Shaping a Minibinder Against Streptomyces Thioredoxin

The site considered here on Streptomyces thioredoxin mixes exposed hydrophobic side chains with acidic ones. A binder must cover the nonpolar surface without stripping water from the nearby carboxylates and leaving them unpaired. All structures and outcomes described here are computed, not measured.

The target sequence is MSDSSPARAAAPVLDVWCELQCPDCRDALDDLRALRARYGDRLELRLRHFPLEKHKHAFAAAQACEEAAEQGQGWAYAEAVLGRVEELSRAGEPFLIEVARELGLDAEEFDTALIDGRHILIVDADQAEGKAIGVTGTPTYVIDGERLDGGKSQEGLRERVEEIVDRLLAGQDG

The 65-residue starting binder is NDDDIDERGLTGGQRRMIRKIVAVLEEIIAMLLELKKEFSKSRYMKRIINSVLVPVIMLKNQLSN

Backbone model:
Amino acid sequence: MSDSSPARAAAPVLDVWCELQCPDCRDALDDLRALRARYGDRLELRLRHFPLEKHKHAFAAAQACEEAAEQGQGWAYAEAVLGRVEELSRAGEPFLIEVARELGLDAEEFDTALIDGRHILIVDADQAEGKAIGVTGTPTYVIDGERLDGGKSQEGLRERVEEIVDRLLAGQDG
Amino acid sequence: NDDDIDERGLTGGQRRMIRKIVAVLEEIIAMLLELKKEFSKSRYMKRIINSVLVPVIMLKNQLSN
Repeated sequence: MSDSSPARAAAPVLDVWCELQCPDCRDALDDLRALRARYGDRLELRLRHFPLEKHKHAFAAAQACEEAAEQGQGWAYAEAVLGRVEELSRAGEPFLIEVARELGLDAEEFDTALIDGRHILIVDADQAEGKAIGVTGTPTYVIDGERLDGGKSQEGLRERVEEIVDRLLAGQDG
Repeated sequence: NDDDIDERGLTGGQRRMIRKIVAVLEEIIAMLLELKKEFSKSRYMKRIINSVLVPVIMLKNQLSN
């Protein structure tokens, strides 16, 4: 379990405002993997949904990602879908269910969750919060109140995140 | 002031009009959620309701702030 409880939220949190039909979010995956490898449990990566209107399957993909998270594999699911973003664009919901099956998740529960709209309000709440804090595109990183826009260029963003995380972690040790 | 321009290029009057539209969209969202409860045993009706609900949510969020 990677979740830090509020009572024990000593680890900094990197909010990654993302949507799963976005090629720029796919391009960010190497940086996110590097951050996870460098900090482990000392940094929490939290995926925040920001489906873009221009990507017709993005909202459904966000709901599917929440179902995968409920089944314990949210980030694995997000990375699998982003790695095959062209298949999502072409096939939509059937592809989302196929990825769930490939990961050994309960694919029938995925179909039920999408039909029920089980996660619509979670995605809505994330999107509304992203808008309220100035997110205009994906990926956007937020950490320690600083918003880092990565939609067109991700140069230097991982390094900036590392600077902030290192500073926050040093403050906790001091 | 109705003539002040915000960071989106909107006047105060335009912002008030948009807030009224957002309030109506929120009411529609609430009504669609209630309607979905009424049809909780119908996969077909839930799909239809969600097909309207999601675009309305997207529009509300685009117009907000």

The binder's second helix lays Leu53, Val54, Ile57 and Met58 across the target's Phe59 and Ile120 patch, while its Arg43, Lys46 and Lys60 pair with target Asp111, Asp116 and Asp124. Each variant is compared with the baseline, the best design so far, and its mutations are kept only if it ranks better.

The first variant changes Lys36 to Arg and Met58 to Tyr. Lys36, in the first helix, hydrogen-bonds to the backbone of target Asp116, and Met58 rests against target Pro51, Glu53 and Phe59. The result is a large predicted loss. No reliable complex emerges; the rigid ring may fit poorly where methionine bends, but either mutation could be responsible.

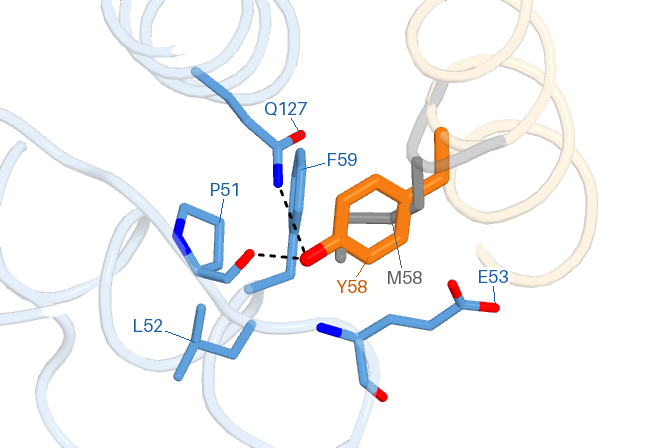
Met58 (gray) to Tyr (orange), with target Pro51, Glu53 and Phe59 in blue. In every panel, a dashed line is a polar contact in that particular model; the discussion ignores those that don't recur across predictions.

Asn65 to Asp alters the binder's terminal residue, which grazes target Lys131 and Ala132. The mutation is predicted to be neutral. Aspartate only brushes Lys131, probably too loosely for its charge to help, and binder Asn61 loses contact with target Ala128.

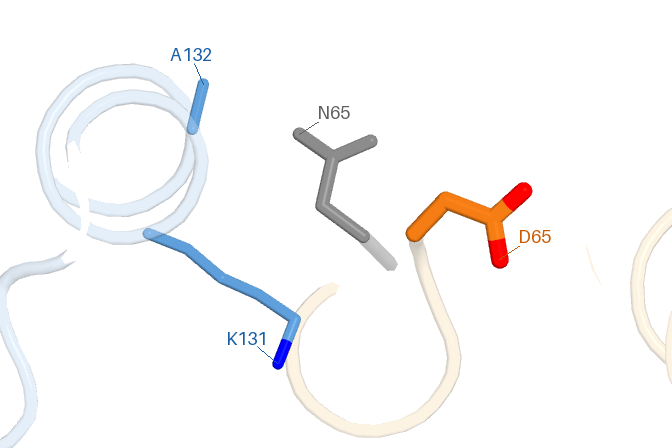
Asn65 to Asp, near target Lys131 and Ala132.

Val54 to Ile enlarges a side chain lying against target Phe59 and Ile120. This variant ranks better and becomes the baseline. Isoleucine touches the same partners, so its extra carbon probably fills the space between them more completely.

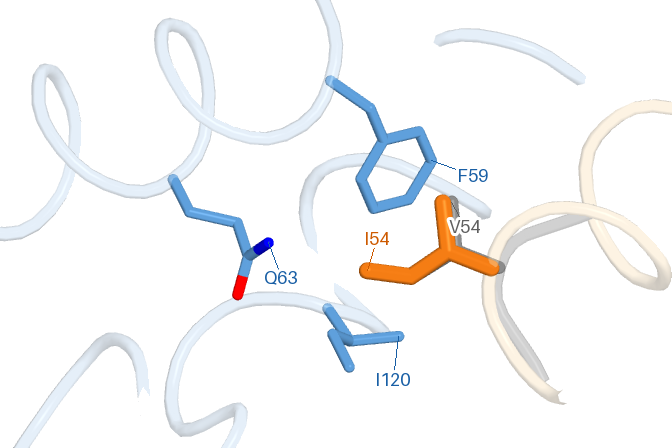
Val54 to Ile, with target Phe59, Gln63 and Ile120.

One turn along, Ile57 to Tyr replaces a residue touching target Phe59 and Asp124. It scores far below the baseline. The binder can no longer be placed with confidence, perhaps because the ring needs too much room.

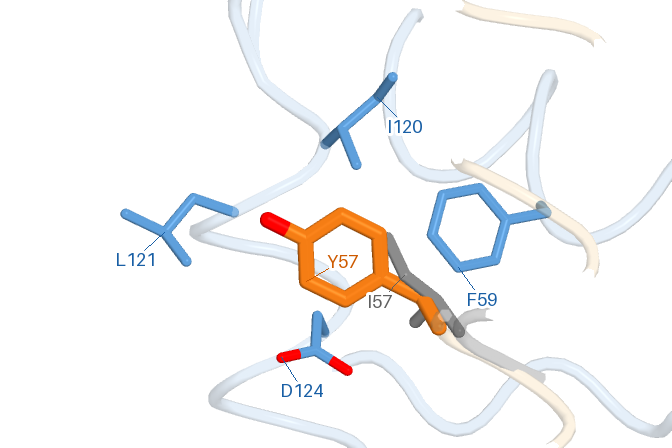
Ile57 to Tyr, beside target Phe59, Ile120 and Asp124.

Ile54 to Thr is paired with Asn61 to Gln. Ile54 covers the hydrophobic patch, while Asn61 hydrogen-bonds to target Asp124 and Gln127 and touches Ala128. The pair is predicted to be strongly deleterious, with no dependable binding mode. Threonine may supply too little nonpolar surface, or the longer amide may overshoot its partners.

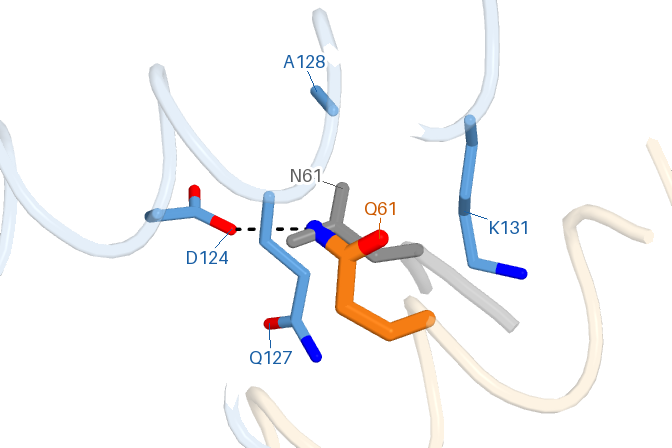
Asn61 to Gln, with target Asp124, Gln127 and Ala128.

Arg47 to Val and Met58 to Arg change residues that contact, respectively, target Ile115 and the surface around target Pro51. The variant ranks far worse and yields no convincing complex. Valine may fall short of Ile115, and arginine may bring charge into a largely nonpolar contact.

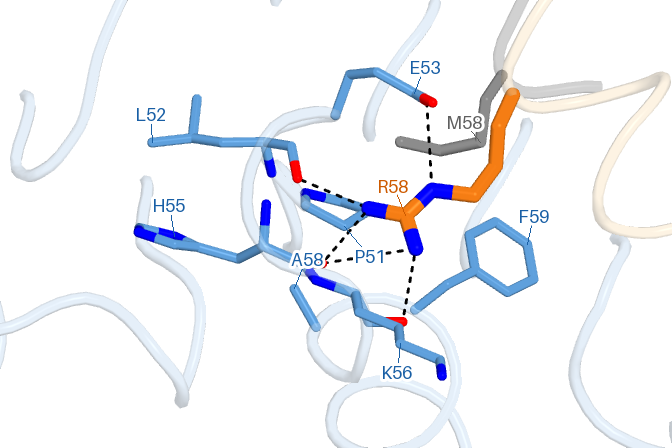
Met58 to Arg, near target Pro51, Glu53 and Phe59.

The next variant combines Tyr44 to Lys with Lys46 to Gln. Tyr44 has no persistent target partner, whereas Lys46 touches target Ile115 and forms a salt bridge with Asp116. There is a predicted gain, and both mutations are carried forward. Gln46 keeps the Ile115 contact without the bridge, and Lys44 stays off the target. These contacts do not explain the gain, and neither mutation can be credited alone.

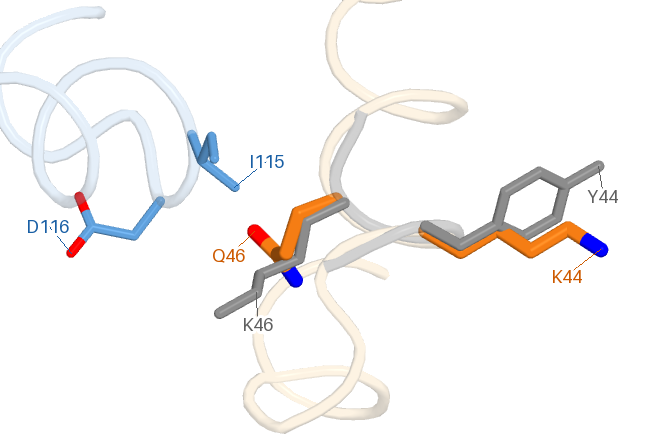
Lys46 to Gln and Tyr44 to Lys, with target Ile115 and Asp116.

Leu53 to Met changes a contact with target Ile120, while Asn61 to Tyr replaces the amide bonded to target Asp124 and Gln127. A large predicted loss follows, and the bound arrangement becomes uncertain. Tyrosine plausibly cannot reproduce asparagine's compact hydrogen bonds, although methionine may contribute.

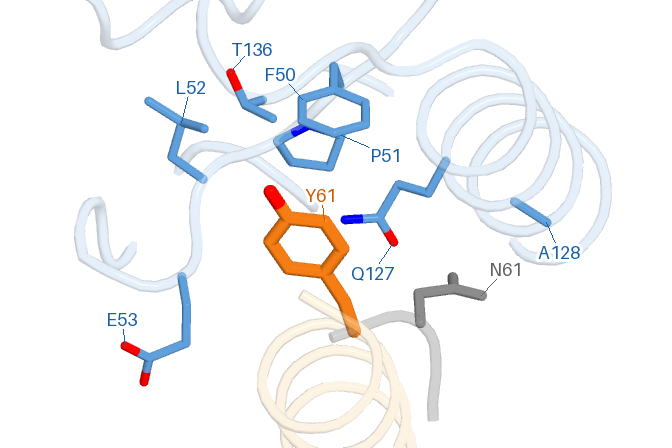
Asn61 to Tyr, with target Pro51, Gln127 and Ala128.

Arg47 to Leu, on its own, alters a side chain that leans on target Ile115. It is predicted to be strongly deleterious. Leucine makes no lasting contact, and binder Lys36, Ile54 and Asn61 lose their contacts with target Asp116, Ile120 and Ala128, respectively. Arginine's long stem apparently provides a reach that leucine and valine lack.

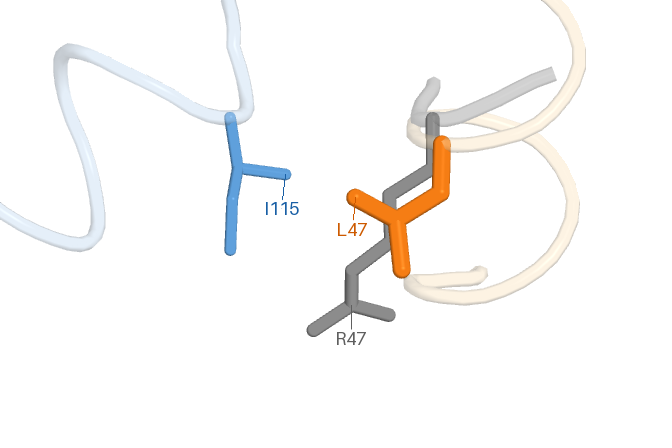
Arg47 to Leu, shown with target Ile115.

Asp4 to Glu lengthens a loop residue with no stable target contact. The variant ranks about level with the baseline and is not kept. Glutamate preserves the charge and also finds no partner, which probably accounts for the result.

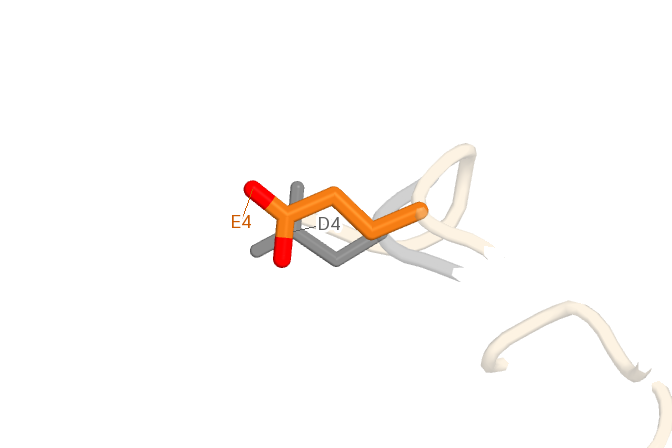
Asp4 to Glu, with no target residue near enough to draw.

Gln46 to Lys and Ile54 to Val restore two starting residues, at positions touching target Ile115 and the hydrophobic patch. Together they score far below the baseline. The salt bridge to target Asp116 returns, but Val54 misses target Ile120. Binder Asn61 also leaves target Ala128, and binder Gln62 loses a backbone hydrogen bond with target Lys131. The bridge seemingly cannot compensate for the looser fit.

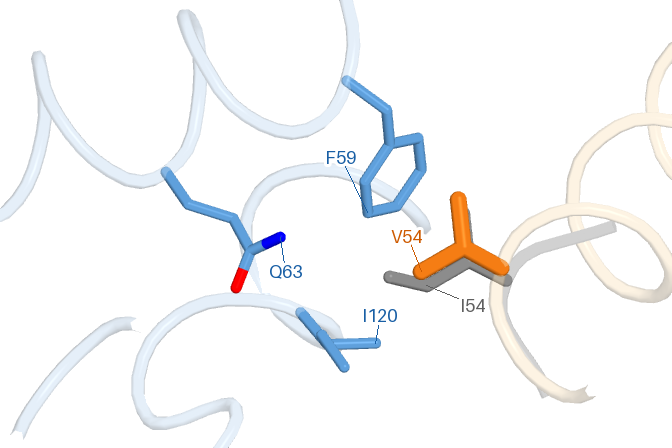
Ile54 to Val, beside target Phe59, Gln63 and Ile120.

Met58 to Leu places a branched side chain where methionine spans target Pro51, Glu53 and Phe59. The predicted loss is large. Leucine keeps Glu53 and Phe59 but misses Pro51, and the binder again loses its links to target Ala128 and Lys131. Hydrophobicity alone appears insufficient here; methionine's slender length probably matters too.

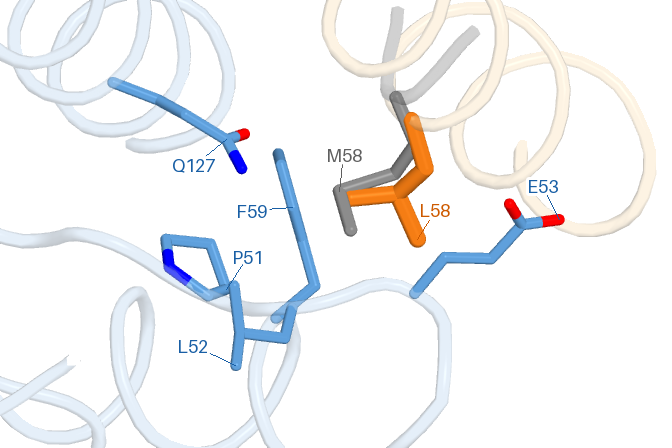
Met58 to Leu, with target Pro51, Glu53 and Phe59.

Ile57 to Asn and Asn61 to Tyr alter two neighbors of target Asp124, the first of which also touches target Phe59. This combination ranks far worse, without a trustworthy bound structure. Lost nonpolar packing at 57 and excess bulk at 61 are both plausible causes.

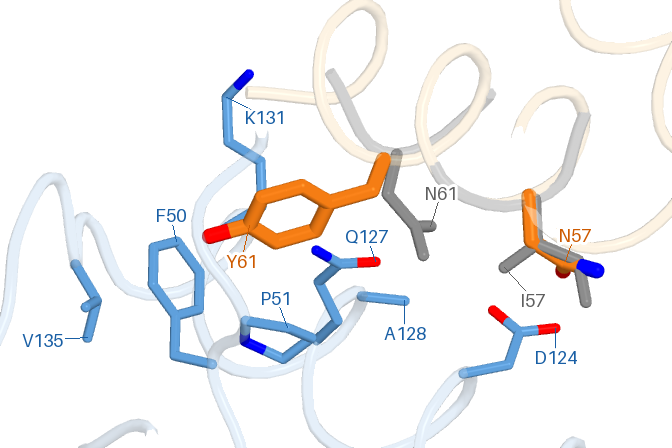
Asn61 to Tyr and Ile57 to Asn, overlaid on the earlier design's pose near target Asp124, Gln127 and Ala128.

Leu33 to Phe changes the first helix's contact with target Leu121, and Ile54 to Glu changes the residue against target Phe59 and Ile120. The pair is predicted to be highly deleterious, and no clear docking is found. Burying a carboxylate near an acidic surface is probably costly, though the phenylalanine's effect cannot be separated.

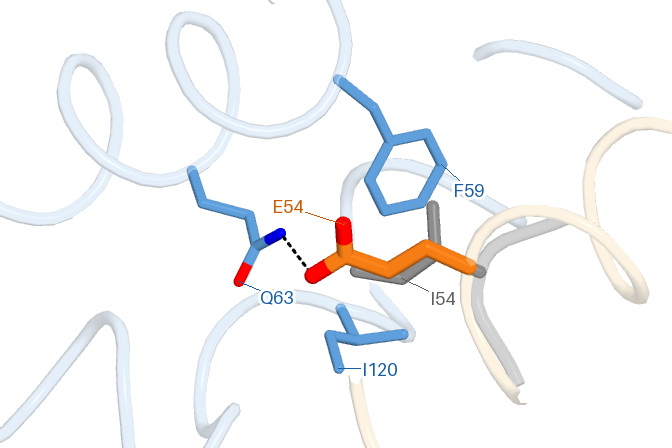
Ile54 to Glu, near target Phe59, Gln63 and Ile120.

Ile57 to Val shortens a side chain touching target Phe59 and Asp124, while Asn61 to Leu replaces the amide serving target Asp124 and Gln127. The variant scores far below the baseline. Val57 loses Phe59, and Leu61 touches target Gln127 and Lys131 without hydrogen bonding. Binder Met58 slips off target Pro51, although binder Gln62 gains target Glu53. The new packing apparently does not repay these losses.

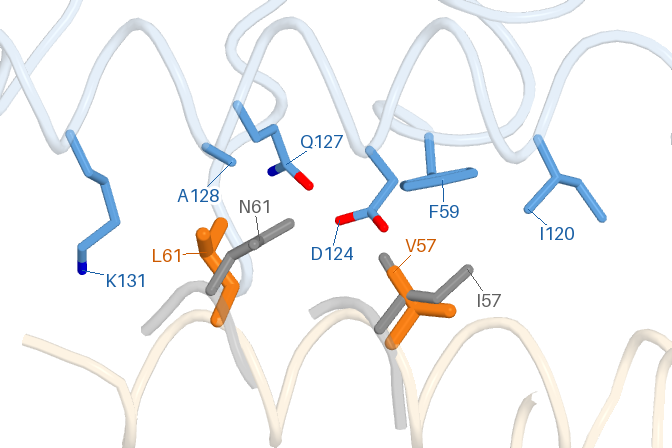
Asn61 to Leu and Ile57 to Val, with target Phe59, Asp124, Gln127 and Lys131.

Ser64 to Leu and Asn65 to Val modify the binder's tail, where Ser64 has a backbone hydrogen bond with target Lys131 and Asn65 skims target Lys131 and Ala132. The pair is predicted to be beneficial and is kept. Leu64 trades the hydrogen bond for packing against target Ala128 and Lys131, Val65 has no steady partner, and binder Gln62 gains contact with target Glu53. Added nonpolar contact is a likely reason, but the mutations are not tested separately.

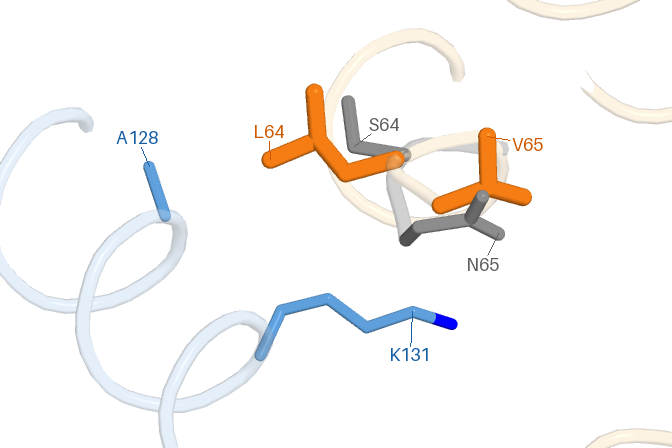
Ser64 to Leu and Asn65 to Val, beside target Ala128 and Lys131.

This variant is the best design overall and ranks far better than the start. It carries Val54 to Ile, Tyr44 to Lys, Lys46 to Gln, Ser64 to Leu and Asn65 to Val.

Its sequence is NDDDIDERGLTGGQRRMIRKIVAVLEEIIAMLLELKKEFSKSRKMQRIINSVLIPVIMLKNQLLV

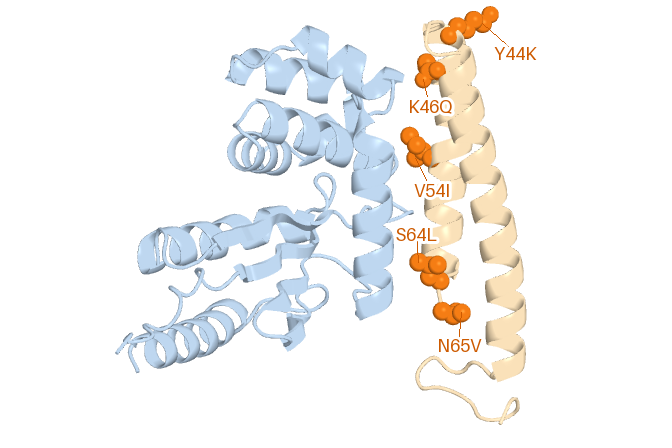
The final complex, with the target pale blue, the binder pale orange and the side chains that differ from the start as orange spheres.

Against this target, the predictions favor a helix with closely fitted nonpolar side chains: Ile54 against target Phe59 and Ile120, Ile57 against Phe59, and Met58 reaching target Pro51. Beside them, they favor a small amide at binder position 61 for target Asp124 and Gln127, and a long side chain at 47 for target Ile115. Binder Arg43 and Lys60 retain salt bridges, and binder Lys36 and Asn50 bond to the target's backbone, although their individual worth is untested. The salt bridge from position 46 appears dispensable, and leucine at 64 may usefully extend the interface.

The predictions disfavor tyrosine at 57 and leucine at 47 or 58. On the less direct evidence of paired mutations, they also disfavor smaller or polar residues at 54 and 57, aromatic or charged residues at 58, and every replacement tried for Asn61.